Substitutions in an antibody Fv against a Bacteriovoracales DUF2288 domain-containing protein

The surface covered by the binder combined helices, strands and loops of the target, a DUF2288 domain-containing protein from Bacteriovoracales. All structures here were computed, and every change in binding came from a model's assessment of those interfaces, with nothing measured.

Target sequence: MSKELKDKLKEEIDQASWAMLEDHYKRGAVFLVNKVELEDVGVALATDDTQKVKLWLDNEELVKVDEPHQKEWEKTANEKNFKFLIIQPYVLIQLLN

Starting Fv: VH: QVQLQQSGPELVKPGVSVKISCKASGYTLTSYRMYWVKQRPGQGLEWIGWIRPRDGATKYNEKFKGKATLTADTSSSTASMQLSSLTSEDSAVYFCARSIIFNFDYWGQGTSVTVSS VL: DIVLTQSPASLAVSLGQRATISCRASESVNDDGIDVLNWYQQKPGQPPKLLIYRASNLQSGIPARFSGSGSRTDFTLTINPVEADDVATYYCQQSLDYSATFGSGTKLEIK

Co-folded model of the target and the binder:
Amino acid sequence: MSKELKDKLKEEIDQASWAMLEDHYKRGAVFLVNKVELEDVGVALATDDTQKVKLWLDNEELVKVDEPHQKEWEKTANEKNFKFLIIQPYVLIQLLN
Amino acid sequence: QVQLQQSGPELVKPGVSVKISCKASGYTLTSYRMYWVKQRPGQGLEWIGWIRPRDGATKYNEKFKGKATLTADTSSSTASMQLSSLTSEDSAVYFCARSIIFNFDYWGQGTSVTVSS
Amino acid sequence: DIVLTQSPASLAVSLGQRATISCRASESVNDDGIDVLNWYQQKPGQPPKLLIYRASNLQSGIPARFSGSGSRTDFTLTINPVEADDVATYYCQQSLDYSATFGSGTKLEIK
Repeated sequence: MSKELKDKLKEEIDQASWAMLEDHYKRGAVFLVNKVELEDVGVALATDDTQKVKLWLDNEELVKVDEPHQKEWEKTANEKNFKFLIIQPYVLIQLLN
Repeated sequence: QVQLQQSGPELVKPGVSVKISCKASGYTLTSYRMYWVKQRPGQGLEWIGWIRPRDGATKYNEKFKGKATLTADTSSSTASMQLSSLTSEDSAVYFCARSIIFNFDYWGQGTSVTVSS
Repeated sequence: DIVLTQSPASLAVSLGQRATISCRASESVNDDGIDVLNWYQQKPGQPPKLLIYRASNLQSGIPARFSGSGSRTDFTLTINPVEADDVATYYCQQSLDYSATFGSGTKLEIK
């Protein structure tokens, strides 16, 4: 019996350091999710829910990670400061606590 | 640069066991399921099972239950598969493959196992 | 278990022409609105290489002459135009419920 997609994605969430994310950042694939649940953004991306994604981009719940983030996070590059979920081609991250 | 480096080829006698390793680099082993895939010479691809290294959870193709045992050692970033009670039917190339939600984006180079007759 | 049936088992296509490879699933591979069907290319002595994921999404680094279409049980990989480098065996694969089954494979040759 299949689990719902959201539950499957929740099982794939794990922790990462910036060092582990850096190659994905270099290819422009990393997005920061602020307060929305990571798996909810994952479902919206996988199902091509362009209206939800646009709303989150417009209200900065979903933010493309860029140079200011990279400069800040490389200061603690080896600490596991993020949870992450890969929804190809994107990598979604969220700060721990 | 993600890399999955598998152990070298094995030539073994029937009835013994062999352990194939798959060392991950360029990413954290615990972040993804690792699948194992069998390919006999000139044949197609057949999944064997997967392991989720962060908690050791596994799922096996029914055909390989009792044949294959999947393990992971997070401290060495290595996933392993043991094949038991080998027969000529087990002669194949075996791949490890990293799963990224519903597909396999990186594969090991393959490990050839030959069971002598 | 879901069975993936590919057709044809082999085909020969002239350079510059279109190649079409079919994959039919014995039951739907749709998971909450997405089709969990992928395509791989494998050359002799090499591991498979991901071409298309979730039915129609082109993997990074794969030429745009590769495309995927279809839904639920019927899927197609199209190579247009076919180039000499495309000589390989092609596999469809599904991952519903964390299982992974592969199609029987289709060998592409240049005639």

HC and LC mark the binder's heavy and light chains, and residues without either label belong to the target. Numbering is sequential along each chain. Each trial was compared with the parent, the best design up to that point.

Trial 1. HC R33K changed CDR-H1 of the starting design, which had no reliable pose from which to read contacts. The variant was predicted to grip the target more loosely than the parent. Its placement was also uncertain, leaving no structural explanation.

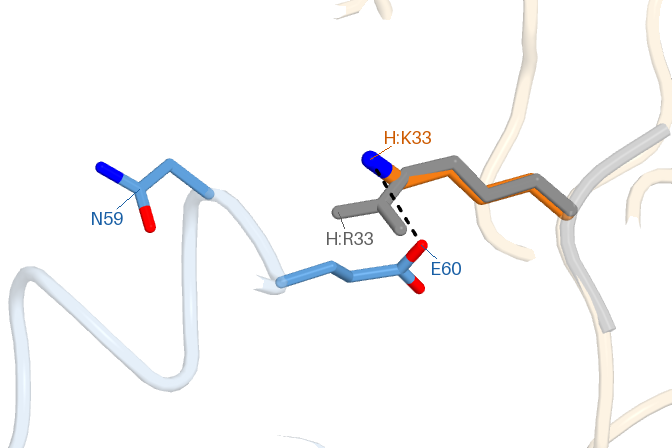
HC R33K near target N59 and E60, with the old binder laid onto the new pose (old side chain gray, new orange, target residues blue). Each close-up shows one of several predicted models, with close polar atoms joined by dashes; the description keeps to bonds found in a majority of the models.

Trial 2. LC Y53F/L96W/D97E altered a framework residue and part of CDR-L3, again without known contacts. It produced looser predicted binding. The pose remained unsettled, and the start stayed the parent.

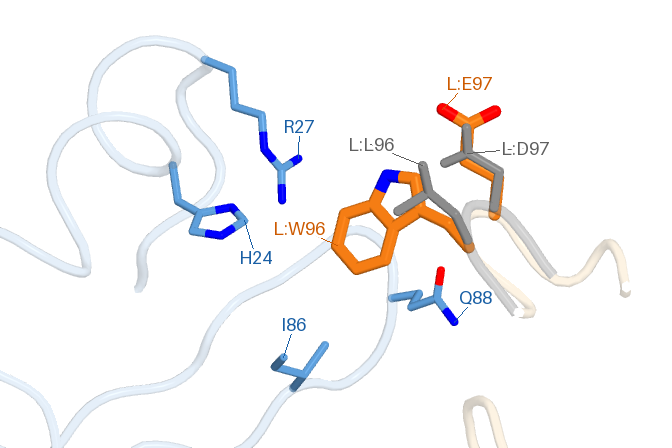
LC L96W/D97E near target H24, R27, I86 and Q88, with the old binder laid onto the new pose.

Trial 3. HC S31F and LC N57H replaced small polar residues in CDR-H1 and CDR-L2, neither reliably placed. Modelled association was favored over the parent, and both were kept. A credible pose emerged, with HC F31 against target A16, M20, L21, F84 and I86, and LC H57 hydrogen-bonded to D48. Covering that hydrophobic patch plausibly anchored the binder, although neither substitution was tested alone.

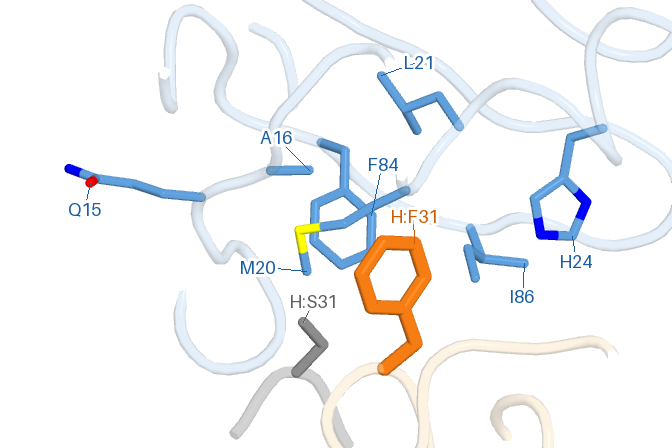
HC S31F with target A16, M20, L21, F84, I86 and their neighbors.

Trial 4. HC R33Y replaced the CDR-H1 arginine that formed a salt bridge with target E12. Next to the parent, the variant was predicted to bind worse. It had no dependable pose. Tyrosine cannot supply the charge, and the earlier lysine result hinted that arginine's shape mattered too.

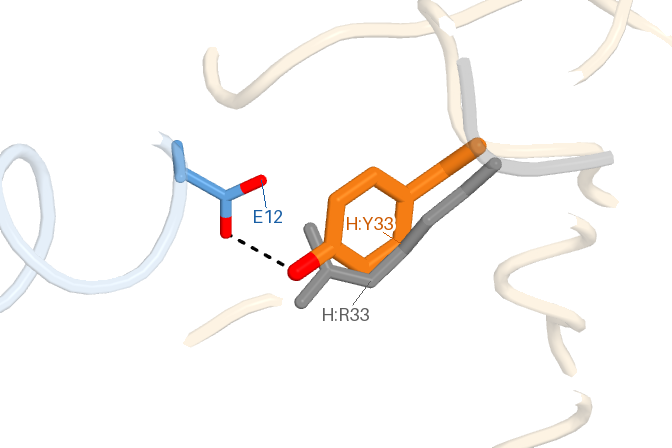
HC R33Y with target E12.

Trial 5. HC N103V came with LC V29D/D32E. In CDR-H3, HC N103 hydrogen-bonded to target Q88; in CDR-L1, LC D32 lay against L5 and bonded to its backbone, while LC V29 had no lasting contact. The set greatly weakened predicted binding and left the pose uncertain. Valine's side chain cannot hydrogen-bond, and glutamate may have overreached the backbone.

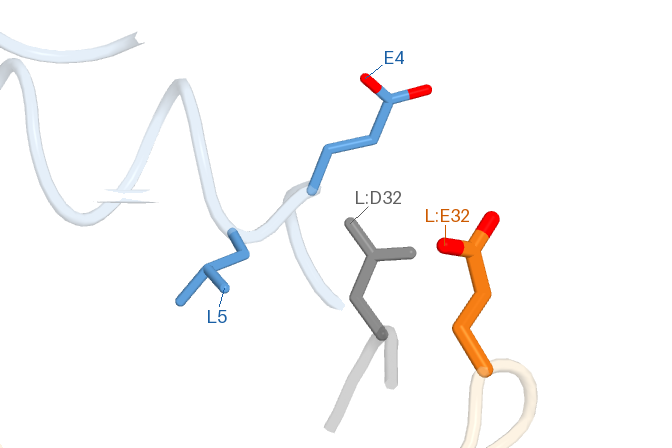
LC D32E with target E4 and L5, the variant laid onto the earlier design's pose.

Trial 6. LC D31Y/Y53N replaced a CDR-L1 aspartate paired with target K8 and the framework tyrosine resting on Q88. The modelled interaction was greatly weakened. No reliable pose remained, perhaps because a salt bridge and an aromatic surface went together.

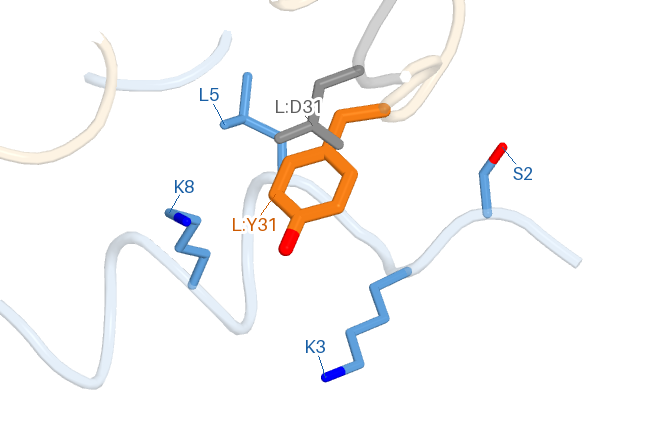
LC D31Y with target S2, K3, L5 and K8.

Trial 7. LC I34V shortened a CDR-L1 residue touching target L5, A46 and T47. The variant was expected to grip more tightly, and became the parent. Valine kept those partners, HC F102 reached A46 and LC D31 reached L5, though HC I100 left Q88. The smaller side chain probably let its neighbors settle closer.

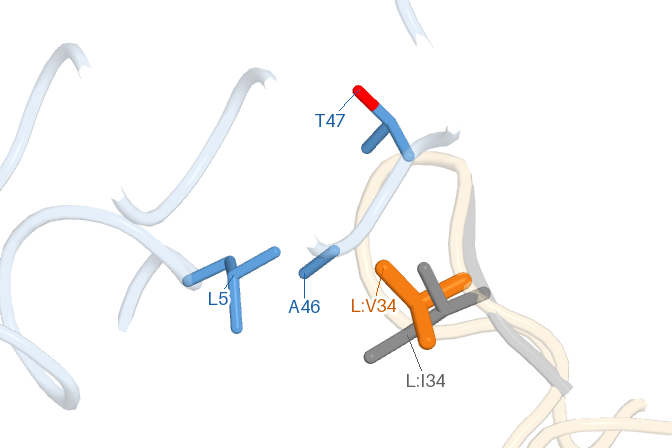
LC I34V with target L5, A46 and T47.

Trial 8. HC T28V/I100N changed a CDR-H1 threonine that grazed target M20 and a CDR-H3 isoleucine lying on I86. The pair produced tighter predicted binding and was carried forward. HC V28 packed against M20 and HC N100 hydrogen-bonded to Q88, while LC Y98 lost its bond to E12. Each new residue matched its partner's polarity, so either could have helped.

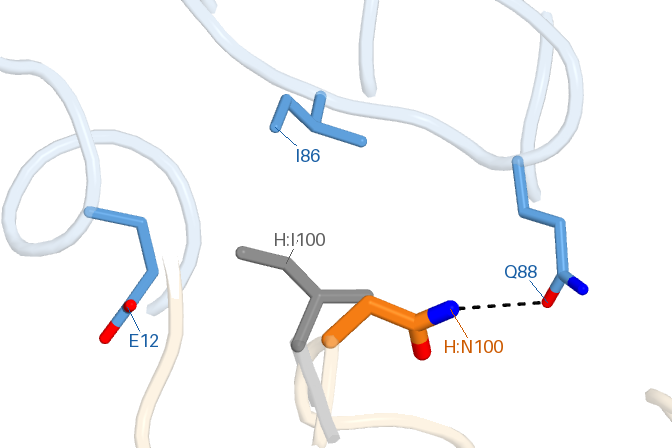
HC I100N with target E12, I86 and Q88.

Trial 9. HC R52S and LC G33A replaced a CDR-H2 arginine that brushed target E11 and E12 and a CDR-L1 glycine just reaching T47. Computed association was disfavored relative to the parent. Serine made no lasting contact, alanine added none, and HC R54 traded its bond to the E12 backbone for a salt bridge with D14. Removing positive charge beside the glutamates may have been the cost.

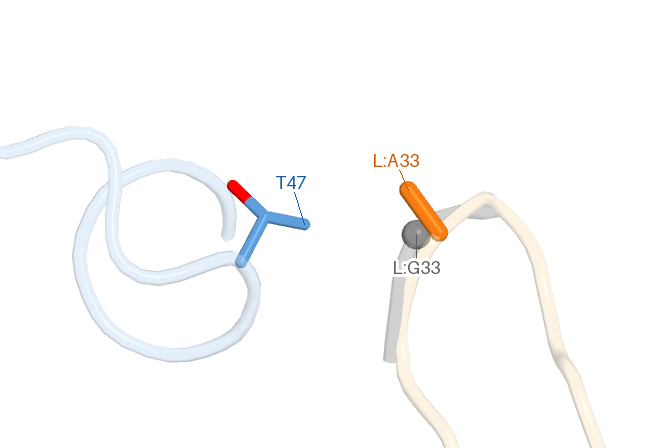
LC G33A with target T47.

Trial 10. HC R54Y and LC D32H replaced residues bonded to the target backbone, the first from CDR-H2 to E11 and E12, the second to L5. Next to the parent, the variant was predicted to bind far worse. Its pose was unreliable, and the rings probably could not reproduce those bonds.

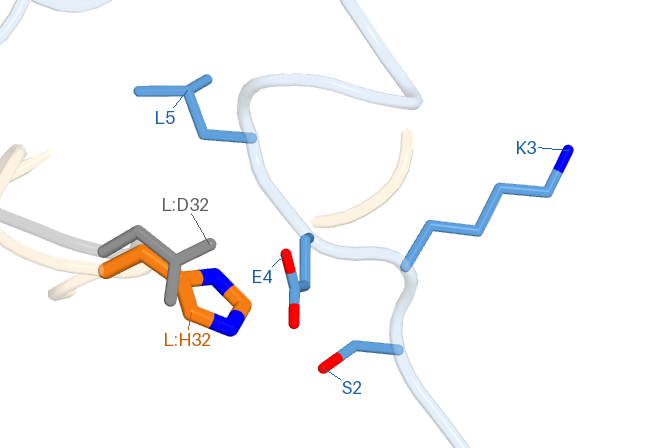
LC D32H with target S2, K3, E4 and L5.

Trial 11. LC D97N neutralized a CDR-L3 salt bridge with target K8. It left predicted binding about as it was, and the parent stood. Asparagine hydrogen-bonded to S2 and K8, and LC Y98 gained a bond to E11, apparently making up for the lost charge.

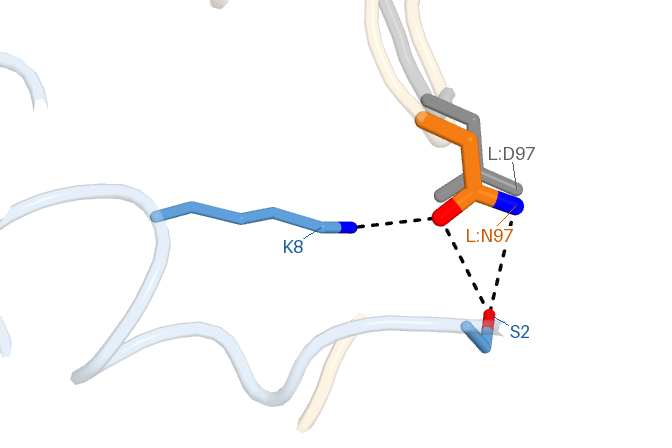
LC D97N with target S2 and K8.

Trial 12. HC F31L/R33A/F102L replaced the ring on the hydrophobic patch, the partner of target E12, and a CDR-H3 ring against L5 and A46. The modelled interaction was greatly weakened. No credible pose survived, likely because packing and charge were reduced at once.

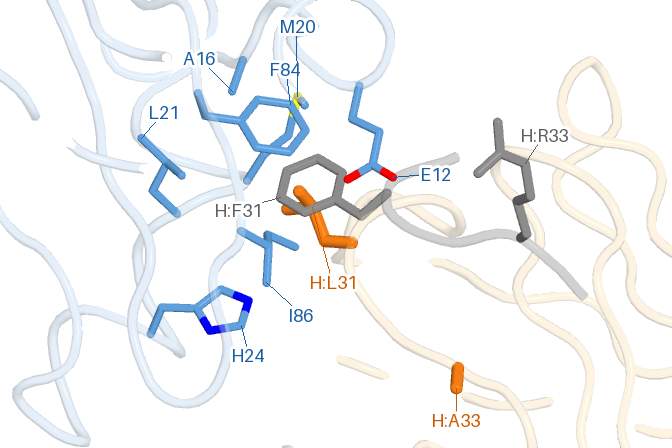
HC F31L/R33A with target E12, A16, M20, L21, H24, F84 and I86.

Trial 13. HC L29F joined LC D97N/Y98F. HC L29 in CDR-H1 had no lasting target contact, LC D97 paired with K8, and LC Y98 grazed K8, E11 and E12. The variant was expected to grip more tightly, and all three were kept. LC N97 hydrogen-bonded to K8, LC F98 packed on E12, and HC N100 on Q88. HC R52 and HC R54 gained salt bridges with E12 and D14, respectively, while HC F29 stayed off the target. Since LC D97N alone had been neutral, the gain probably involved one or both phenylalanines.

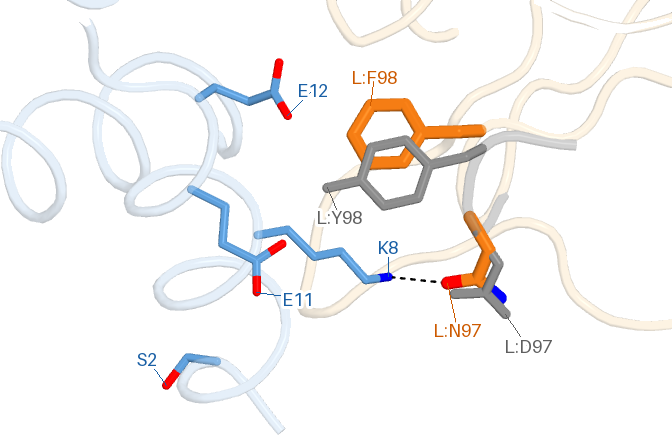
LC D97N/Y98F with target S2, K8, E11 and E12.

Trial 14. HC R54K came with LC G33E/N97Y. HC R54 engaged target D14 and the backbone of E11 and E12, LC G33 skimmed T47, and LC N97 bonded to K8. The set produced much looser predicted binding. Lysine retained only the D14 salt bridge, glutamate still skimmed T47, and tyrosine merely brushed E4 and K8. HC F31 also lost L21, and HC R52 its E12 salt bridge. Charge alone seemed a poor substitute for arginine's hydrogen bonds, though the other substitutions may have contributed.

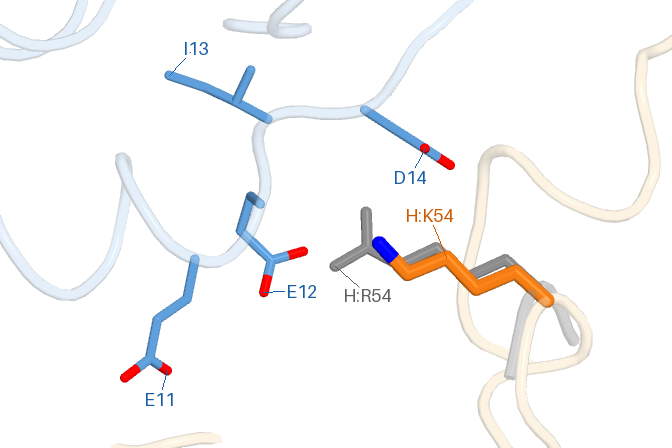
HC R54K with target E11, E12, I13 and D14.

Trial 15. LC D31Q/Y53L changed the aspartate touching target L5 and K8 and the tyrosine on Q88. Modelled association was disfavored relative to the parent. Glutamine kept L5 but offered K8 only a hydrogen bond, and leucine scarcely reached Q88. HC I101 and LC S95 gained contacts with K8, but HC R52, LC R54 and LC N97 lost bonds to E12, Q88 and K8, respectively. As in trial 6, the lost charge and ring were plausible causes.

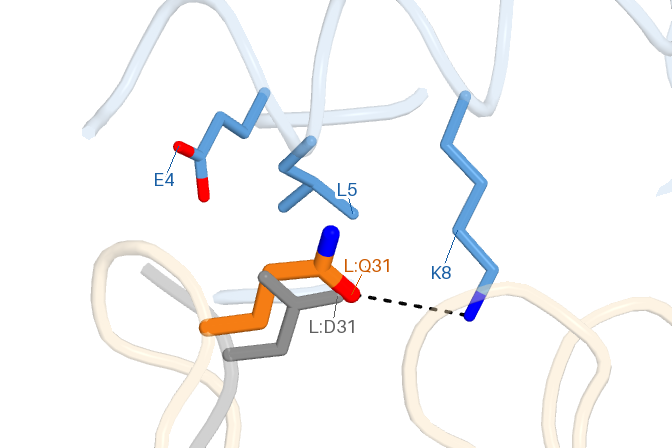
LC D31Q with target E4, L5 and K8.

Trial 16. HC A57S/S99G/F104M altered CDR-H2 and CDR-H3 residues without lasting target contacts. Next to the parent, the variant was predicted to bind better, and replaced it. The new residues also stayed off the target. LC F98 moved from E12 to K8, and packing of HC N100 on Q88 and HC I101 on L9 was lost. These contacts did not explain the gain.

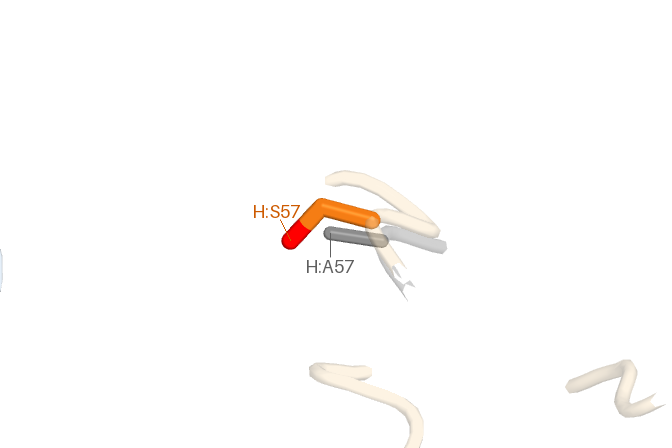
HC A57S, with no target residue close enough to be drawn.

Trial 17. HC F31M and LC D32V/Y53W changed the residues on the hydrophobic patch, target L5 and Q88, respectively. They greatly weakened predicted binding. Methionine kept M20, F84 and I86 but lost A16 and L21, and valine shifted to M1 and S2 without a backbone bond. Tryptophan covered Q88 and P89. LC R54 gained packing on A46, but it and HC N100 lost bonds to Q88, and LC V34 left L5. Several anchors seemed to have slipped together.

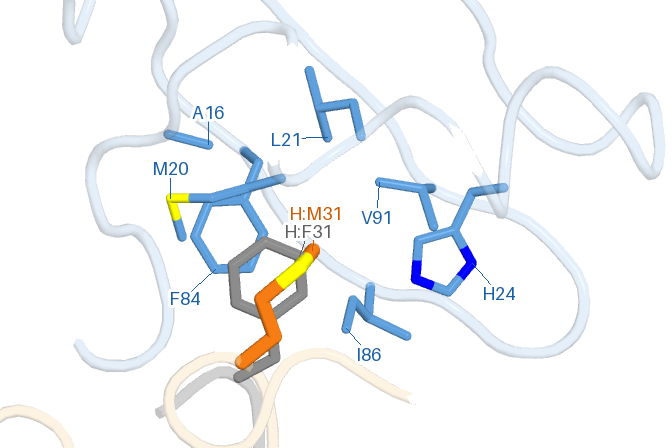
HC F31M with target A16, M20, L21, H24, F84, I86 and V91.

The best design came from trial 16 and carried HC T28V/L29F/S31F/A57S/S99G/I100N/F104M and LC I34V/N57H/D97N/Y98F. It had a confidently modelled interface and far better predicted binding than the start.

Final Fv: VH: QVQLQQSGPELVKPGVSVKISCKASGYVFTFYRMYWVKQRPGQGLEWIGWIRPRDGSTKYNEKFKGKATLTADTSSSTASMQLSSLTSEDSAVYFCARGNIFNMDYWGQGTSVTVSS VL: DIVLTQSPASLAVSLGQRATISCRASESVNDDGVDVLNWYQQKPGQPPKLLIYRASHLQSGIPARFSGSGSRTDFTLTINPVEADDVATYYCQQSLNFSATFGSGTKLEIK

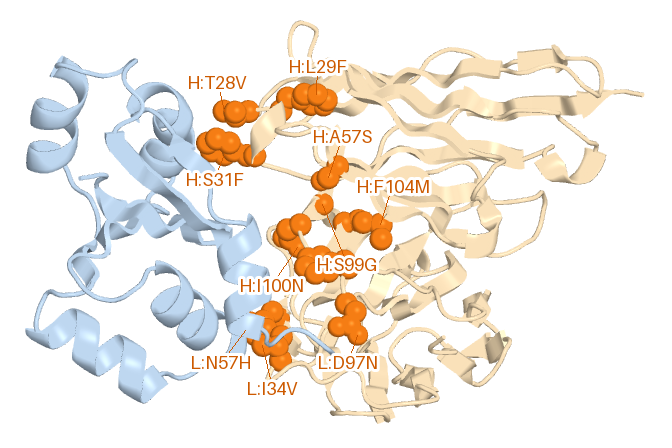
The final complex, with the target pale blue, the binder pale orange and side chains that differ from the start as orange spheres.

The predictions favored hydrophobic cover at two sites: phenylalanine at HC 31, flanked by HC V28, on the patch around target M20, F84 and I86, and a compact LC V34 beside HC F102 at L5 and A46. The acidic stretch from E11 to D14 suited arginines at HC 33, 52 and 54. Target K8 suited aspartate at LC 31, with a neutral amide sufficient at LC 97, and the L5 backbone suited aspartate at LC 32. Target Q88 was best met by HC N100, HC N103 and LC Y53, and D48 by LC H57.

The predictions argued against replacing those arginines, even with lysine, exchanging HC F31 for an aliphatic residue, or altering LC D31, D32 or Y53. Most of these warnings rested on combined substitutions, and only HC R33 among them was tested alone.